Editing a minibinder against a Hymenobacter DUF4259 protein

The target is a DUF4259 domain-containing protein from Hymenobacter: MGTWGSGNFDSDDALDYLSDIANPLVEKLMEVVENPELADADEESNHCMAAVEILTMLSQYYSDTRLNPQFVADCRRTVLTQWDETIDELDPDPDYKVARRQVMEQSFDKLLAVVKHWQ

The starting design is an 81-residue minibinder: QSSSSSSKEVKAKLFRFLNRLQVILFRGIEAGDPDLIEQVLERLNSPYVQDLLEKLADDPEGFEQVLKQRNALKRKAEAAQ

Computed backbone of the complex, before any changes:
């Protein structure tokens, strides 16, 4: 096991621990691609978008080959399609609906940029 | 015998290891730290990786996936030197 500095992420052990924390988030997105009903606008899409945001925040210290550009594009398509199909059942304020969709798109675009950089 | 279960565990170990090396390489590049870049190259060529790759003989698709990632990372590390 290696250590190369005094920072909290300057060791093999710390990076492995971070991977253990991040892995369930990646697995959640993998499940959503296989089961789109796990991205309904009522609740589940919010969990997905939180996972996307957290993975983006962790990207300075975490990478994963399962998070590749095609997979992120598949997640984006799946989540936005399911959200589009279910959001109107919630009778949303029209300004909120537009703004929320833009935030979701921007969040996926940021994660896509991160995973493309890993290539 | 469940060689596919054993191969799945070996493949997971290799991807975890390679994912960690990618983080170390990326930080070495950003910090301009050639010792971290060299460490990544040494670990990529280590007996640990070779021994685990041999255990994937019964999973040629997994072997190819791991080799692809390992070789891509090696190329990036060499380009950064």
């Amino acid at each position: 096991m290696g250590t190369w500095g005094s920072g909290n992420f300057d060791s093999d052990d710390a990076l492995d621990y971070l991977s253990d924390i991040a892995n369930p988030l990646v697995e959640k997105l993998m499940e959503v691609v296989e089961n789109p009903e796990l991205a309904d606008a009522d609740e589940e899409s919010n969990h997905c978008m939180a996972a996307v945001e957290i993975l983006t925040m962790l990207s300075q210290y975490y990478s994963d080959t399962r998070l590749n550009p095609q997979f992120v594009a598949d997640c984006r398509r799946t989540v936005l399609t399911q959200w589009d199909e279910t959001i109107d059942e919630l009778d949303p304020d029209p300004d909120y609906k537009v703004a929320r969709r833009q935030v979701m798109e921007q969040s996926f675009d940021k994660l896509l940029a991160v995973v493309k950089h890993w290539q | 015998q469940s060689s596919s279960s054993s191969s799945k565990e070996v493949k997971a170990k290799l991807f975890r290891f390679l994912n960690r090396l990618q983080v170390i390489l990326f930080r070495g590049i950003e910090a301009g730290d050639p010792d971290l870049i060299e460490q990544v190259l040494e670990r990529l060529n280590s007996p640990y990786v070779q021994d685990l790759l041999e255990k994937l003989a019964d999973d040629p698709e997994g072997f190819e996936q791991v080799l692809k990632q390992r070789n891509a990372l090696k190329r990036k590390a060499e380009a950064a030197q």

The target site combines acidic residues (Asp10, Asp12, Asp16, Asp20), nonpolar and aromatic side chains (Trp4, Leu15, Trp118) and a loop running from Gln60 to Thr65. The binder lays its first helix across this site, flanked by its second and fourth. All structures and binding outcomes here are computer predictions, not measurements. Each variant is compared with the working design, the best one so far.

What happens on changing binder phenylalanine 15 to glutamine, arginine 20 to lysine and phenylalanine 26 to histidine, all in the first helix? Predicted affinity increases greatly. Gln15 gives up a glancing contact with target Thr65, and His26 leans on target Trp118 instead of His117. Lys20 keeps the salt bridges to target Asp12 and Asp16 and adds packing against Asp16. The credit cannot be divided here, and all three edits enter the working design.

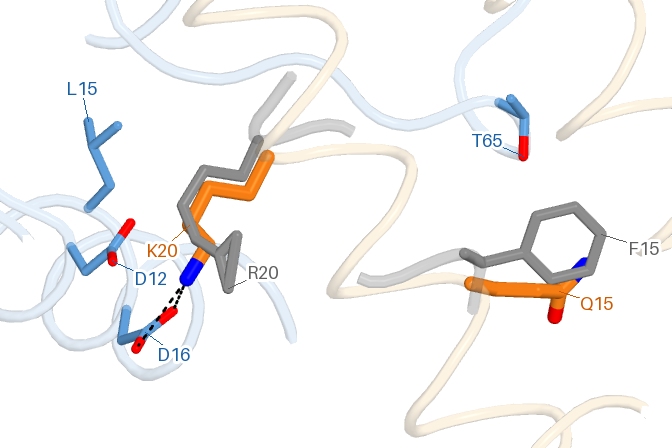
Arginine 20 to lysine and phenylalanine 15 to glutamine, with old side chains gray, new ones orange, and target Asp12, Leu15, Asp16 and Thr65 blue. Throughout, dashed lines are the polar contacts of just the one model drawn; the text follows the consensus of the predictions, so the two can differ.

What about binder valine 23 to serine, also in the first helix? Computed binding goes down sharply. Val23 nestles among target Leu15, Tyr61, Tyr62, Ser63 and Trp118. Serine may supply too little nonpolar contact in this version of the binder, though the variant cannot be placed reliably.

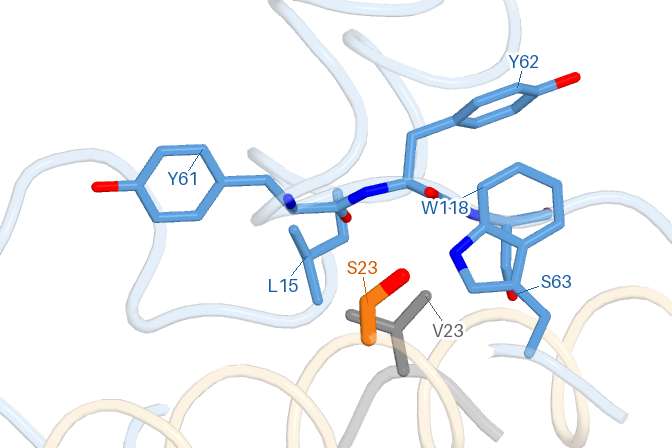
Valine 23 to serine, with target Leu15, Tyr61, Tyr62, Ser63 and Trp118.

How does binder lysine 20 to glutamate fare? Predicted affinity is far lower. Glu20 gains hydrogen bonds to target Ser19 and the Asp16 backbone, but loses both salt bridges. Its negative charge now lies near target Asp16, which probably repels it.

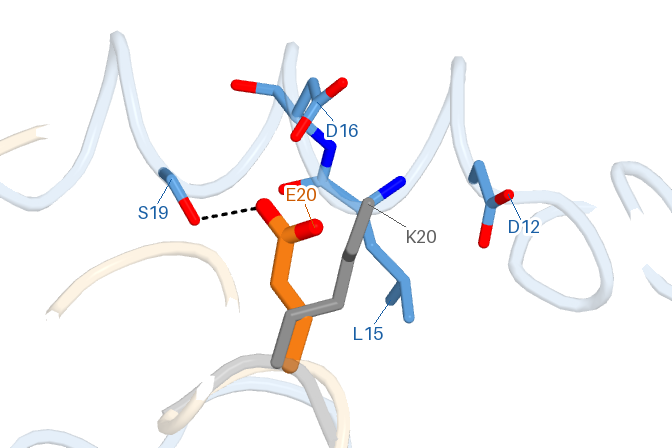
Lysine 20 to glutamate, with target Asp12, Leu15, Asp16 and Ser19.

What follows from binder asparagine 19 to histidine, lysine 20 to tyrosine, valine 23 to phenylalanine and glutamine 69 to threonine? The set is expected to hurt badly, and no dependable complex emerges. In the working design, Asn19 and Gln69 meet the target loop between Ser63 and Thr65. Disturbing them, removing the charge at binder position 20 or crowding position 23 could each contribute.

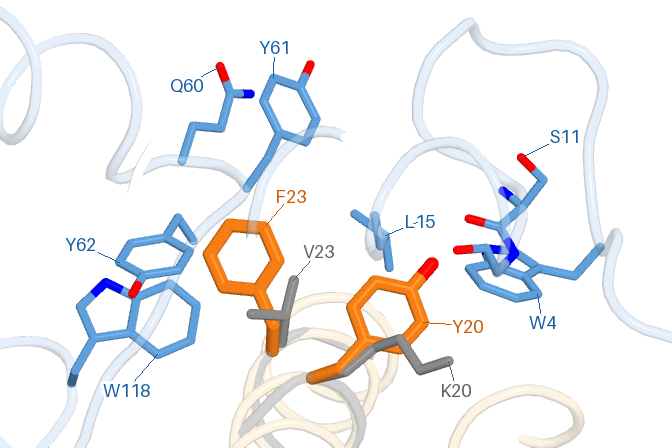
Valine 23 to phenylalanine and lysine 20 to tyrosine, overlaid on the earlier pose near target Asp12, Leu15, Tyr61 and Tyr62.

And binder valine 23 to histidine alone? Predicted affinity decreases steeply, leaving the binder's placement uncertain. A larger, polar ring plausibly fits poorly where valine sits against target Leu15, Tyr61 and Tyr62.

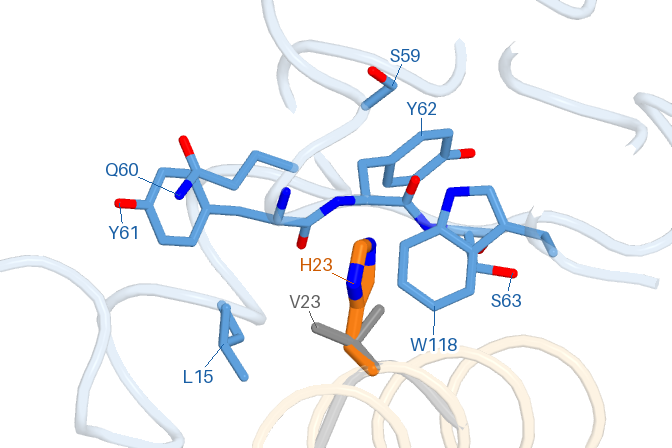
Valine 23 to histidine, overlaid on the earlier pose near target Leu15, Tyr61, Tyr62 and Trp118.

What comes of binder serine 5 to glutamate, glutamine 22 to leucine, alanine 57 to lysine and glutamate 78 to alanine? Predicted affinity is higher, and all four edits are carried forward. Only position 22, in the first helix, touches the target consistently. Leucine gives up glutamine's hydrogen bond to target Ser63 but still rests on Trp118. A nonpolar side chain may suit that ring better, although the other edits could also matter.

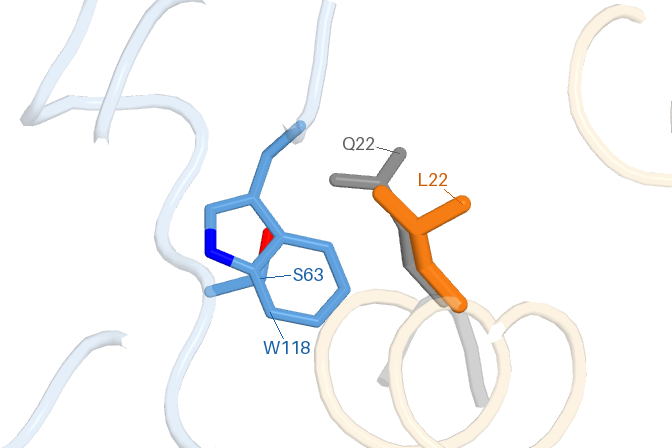
Glutamine 22 to leucine, with target Ser63 and Trp118.

What does binder arginine 16 to histidine do? Computed binding goes down. From the first helix, Arg16 forms a salt bridge with target Asp20, touches Ser19 and hydrogen bonds to the Asp16 backbone. His16 offers only a hydrogen bond to target Asp16, suggesting that arginine's reach and charge matter.

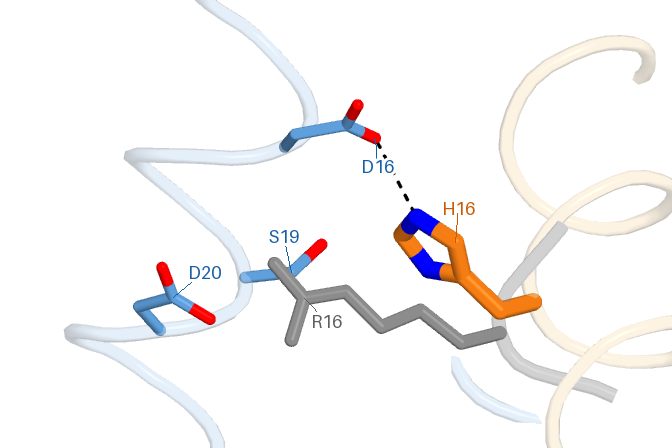
Arginine 16 to histidine, with target Asp16, Ser19 and Asp20.

How about binder arginine 16 to asparagine, leucine 22 to valine, isoleucine 24 to valine and lysine 76 to alanine? Predicted affinity is much lower. Asn16 loses the bridge to target Asp20 and only grazes Asn23. Val22 still reaches target Trp118, but Val24 loses target Leu15, and Ala76 drops the fourth helix's hydrogen bond to the target Gln119 backbone. These losses may add up.

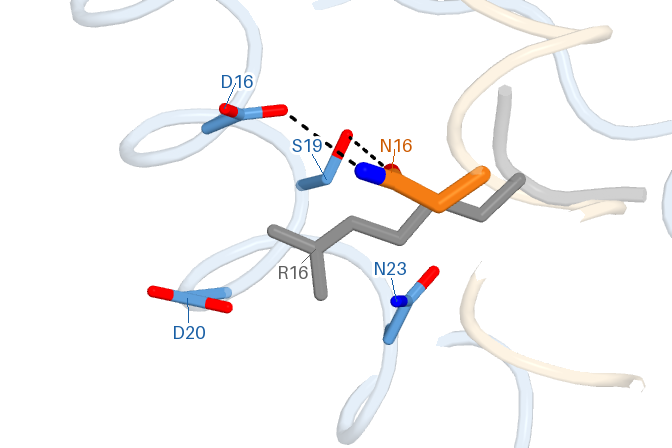
Arginine 16 to asparagine, with target Asp16, Ser19, Asp20 and Asn23.

What if the binder takes arginine 16 to glutamine, lysine 20 to glutamate, leucine 36 to methionine and lysine 76 to alanine? Predicted affinity decreases greatly, with no trustworthy arrangement to inspect. Binder Arg16 and Lys20 normally pair with target aspartates, so replacing them with a neutral and a negative residue is a likely cause.

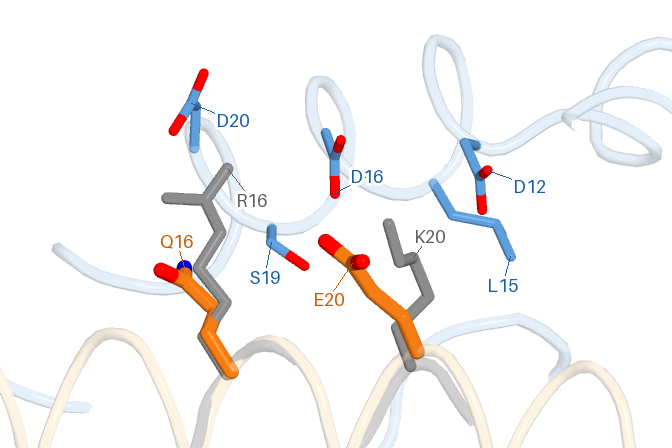
Lysine 20 to glutamate and arginine 16 to glutamine, overlaid on the earlier pose near target Asp12, Asp16 and Asp20.

Where do binder asparagine 19 to lysine, valine 23 to methionine and histidine 26 to tryptophan lead? Computed binding goes far down, and the docking is uncertain. The original residues fit against the target loop and His117 and Trp118. Each replacement is larger, so crowding is a reasonable guess.

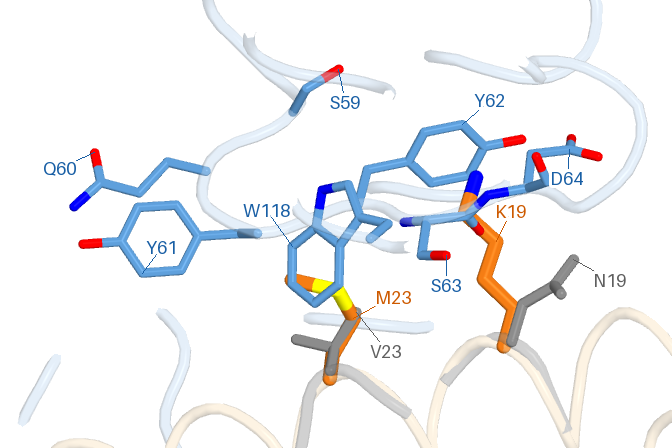
Valine 23 to methionine and asparagine 19 to lysine, overlaid on the earlier pose near target Tyr61, Tyr62, Ser63 and Asp64.

What is the effect of binder glutamine 69 to isoleucine, in the fourth helix? This edit is expected to hurt. Both side chains touch target Thr65, so the local contact does not explain it. Elsewhere, binder Asn19 gains hydrogen bonds to the target loop while Leu22 and Val23 lose target Trp118, perhaps an unfavorable trade.

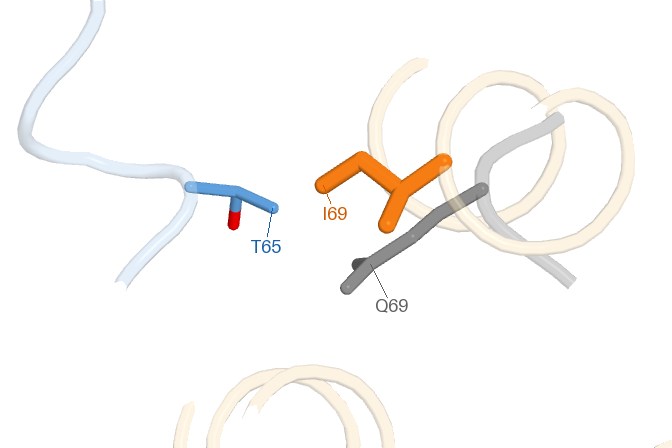
Glutamine 69 to isoleucine, with target Thr65.

How do binder lysine 20 to phenylalanine, valine 23 to tyrosine and leucine 36 to valine fare together? Predicted affinity is far lower, and the new contacts cannot be read reliably. Phe20 cannot form lysine's salt bridges, Tyr23 may overfill valine's space, and Val36 may fall short of target Trp4, which Leu36 reaches from the second helix.

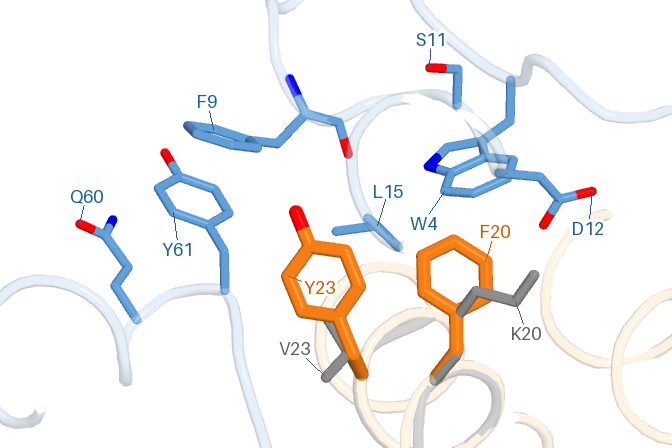
Valine 23 to tyrosine and lysine 20 to phenylalanine, overlaid on the earlier pose near target Trp4, Asp12, Leu15 and Tyr61.

What about binder leucine 22 to tyrosine, isoleucine 24 to aspartate, arginine 43 to lysine and lysine 76 to arginine? Computed binding goes down steeply, without a settled placement. Binder Ile24 covers target Trp4 and Leu15, where a charge is probably unwelcome. Altering binder Arg43, which pairs with target Asp12, or either other position may also contribute.

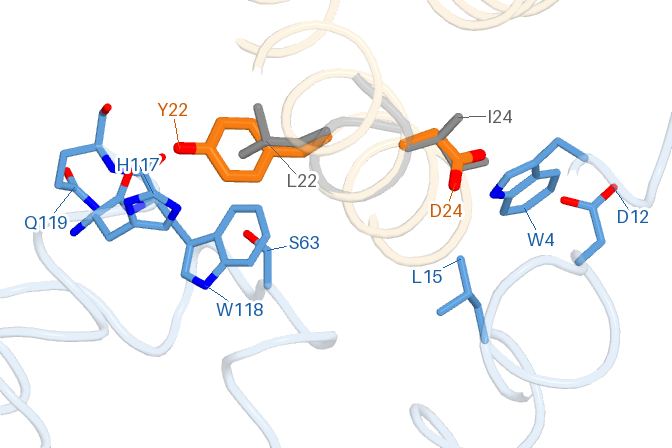
Leucine 22 to tyrosine and isoleucine 24 to aspartate, overlaid on the earlier pose near target Trp4, Leu15 and Trp118.

What results from binder asparagine 19 to arginine, isoleucine 24 to valine and leucine 36 to alanine? Predicted affinity decreases sharply, and the complex is poorly defined. Two edits trim the side chains covering target Trp4, while the third adds bulk beside target Ser63 and Asp64. Either effect could be responsible.

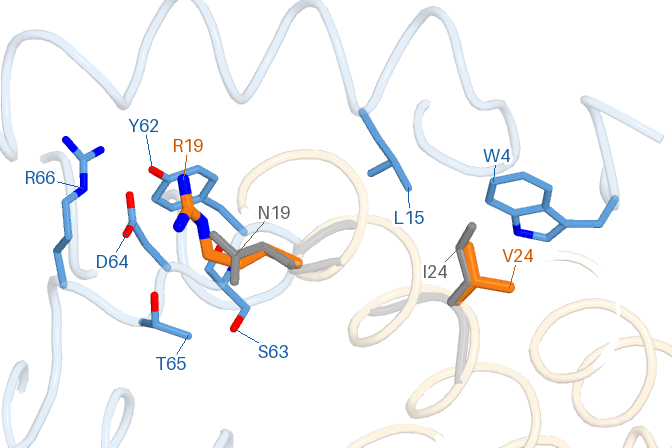
Asparagine 19 to arginine and isoleucine 24 to valine, overlaid on the earlier pose near target Trp4, Leu15, Ser63 and Asp64.

What does binder lysine 20 to arginine do on its own? Predicted affinity is lower. Arginine keeps the salt bridges to target Asp12 and Asp16 but lacks lysine's packing on Asp16. Shape therefore seems to matter alongside charge, and lysine probably contributes to the first variant's gain.

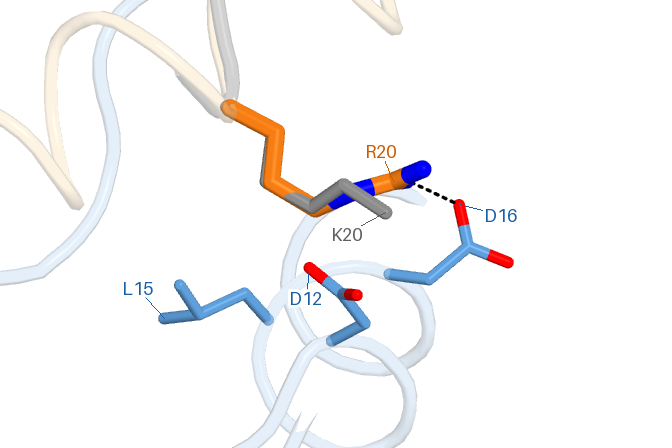
Lysine 20 to arginine, with target Asp12, Leu15 and Asp16.

How does the binder respond to arginine 16 to leucine, leucine 22 to phenylalanine and glutamine 69 to leucine? These edits are expected to hurt greatly. Leu16 loses the bridge to target Asp20 and merely skims the surface, Phe22 hardly meets target Trp118, and Leu69 stays on target Thr65. The lost charge is a plausible cause, as in the other variants at binder position 16.

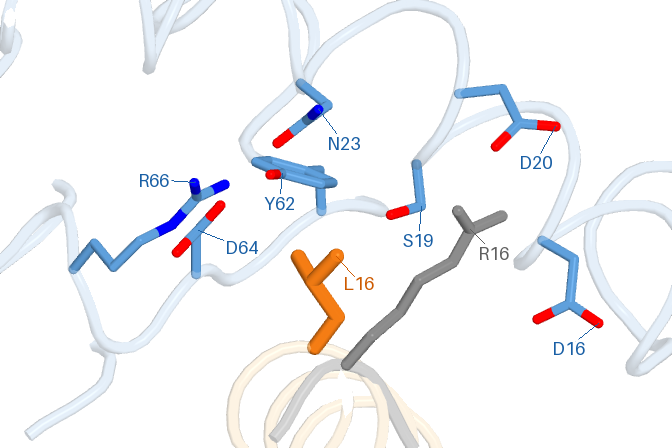
Arginine 16 to leucine, with target Asp16, Ser19, Asp20 and Asn23.

What happens with binder valine 23 to serine in the present working design? Predicted affinity increases, and the edit is kept. Ser23 trades valine's broad packing for a hydrogen bond to the target Tyr61 backbone while still touching Tyr62. Binder Arg16 and Asn19 gain hydrogen bonds to target Ser19 and Asp64, respectively, and Leu22 shifts from target Trp118 to Ser63. The earlier serine variant, with its much lower predicted affinity, differs only at binder positions 5, 22, 57 and 78. Neighboring Leu22 may enable the new fit, but no variant isolates this.

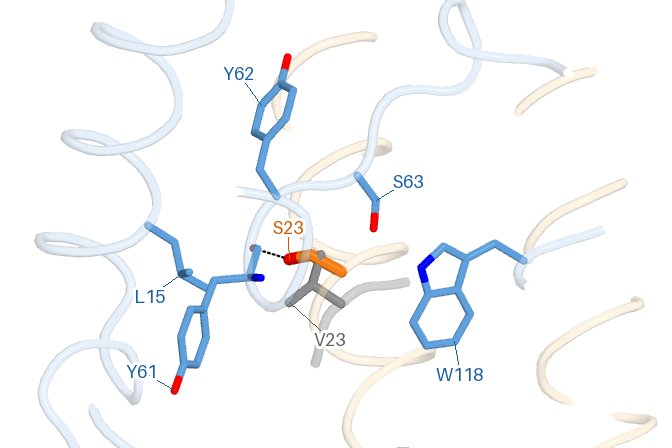
Valine 23 to serine, with target Leu15, Tyr61, Tyr62, Ser63 and Trp118.

This variant is the best overall, with a confidently modelled interface and far higher predicted affinity than the start: QSSSESSKEVKAKLQRFLNKLLSILHRGIEAGDPDLIEQVLERLNSPYVQDLLEKLKDDPEGFEQVLKQRNALKRKAAAAQ

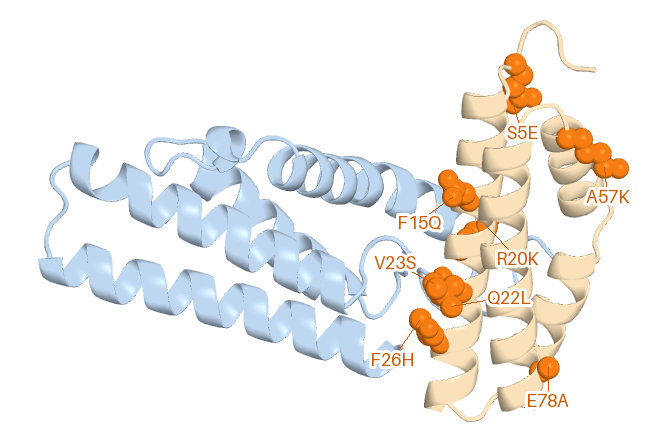
The final complex, with the target pale blue, the binder pale orange and side chains that differ from the start as orange spheres.

The predictions favor a binder that meets this target's aspartates with positive charge. Arginine is preferred at binder position 16, facing target Asp20, and lysine at position 20, facing target Asp12 and Asp16. Binder Arg27 and Arg43 add bridges to target Asp10 and Asp12, though neither is tested alone. Grouped edits suggest keeping nonpolar Ile24 and Leu36 over target Trp4, Asn19 and Leu22 along the target loop, and His26 beside target Trp118. At binder position 69, glutamine is favored over isoleucine.

Binder position 23 appears to need a small side chain: valine for packing or, in a suitable background, serine for a hydrogen bond to the target backbone. The predictions argue against bulky residues there, against losing positive charge at binder positions 16 and 20, and, less directly, against shortened or charged side chains over target Trp4.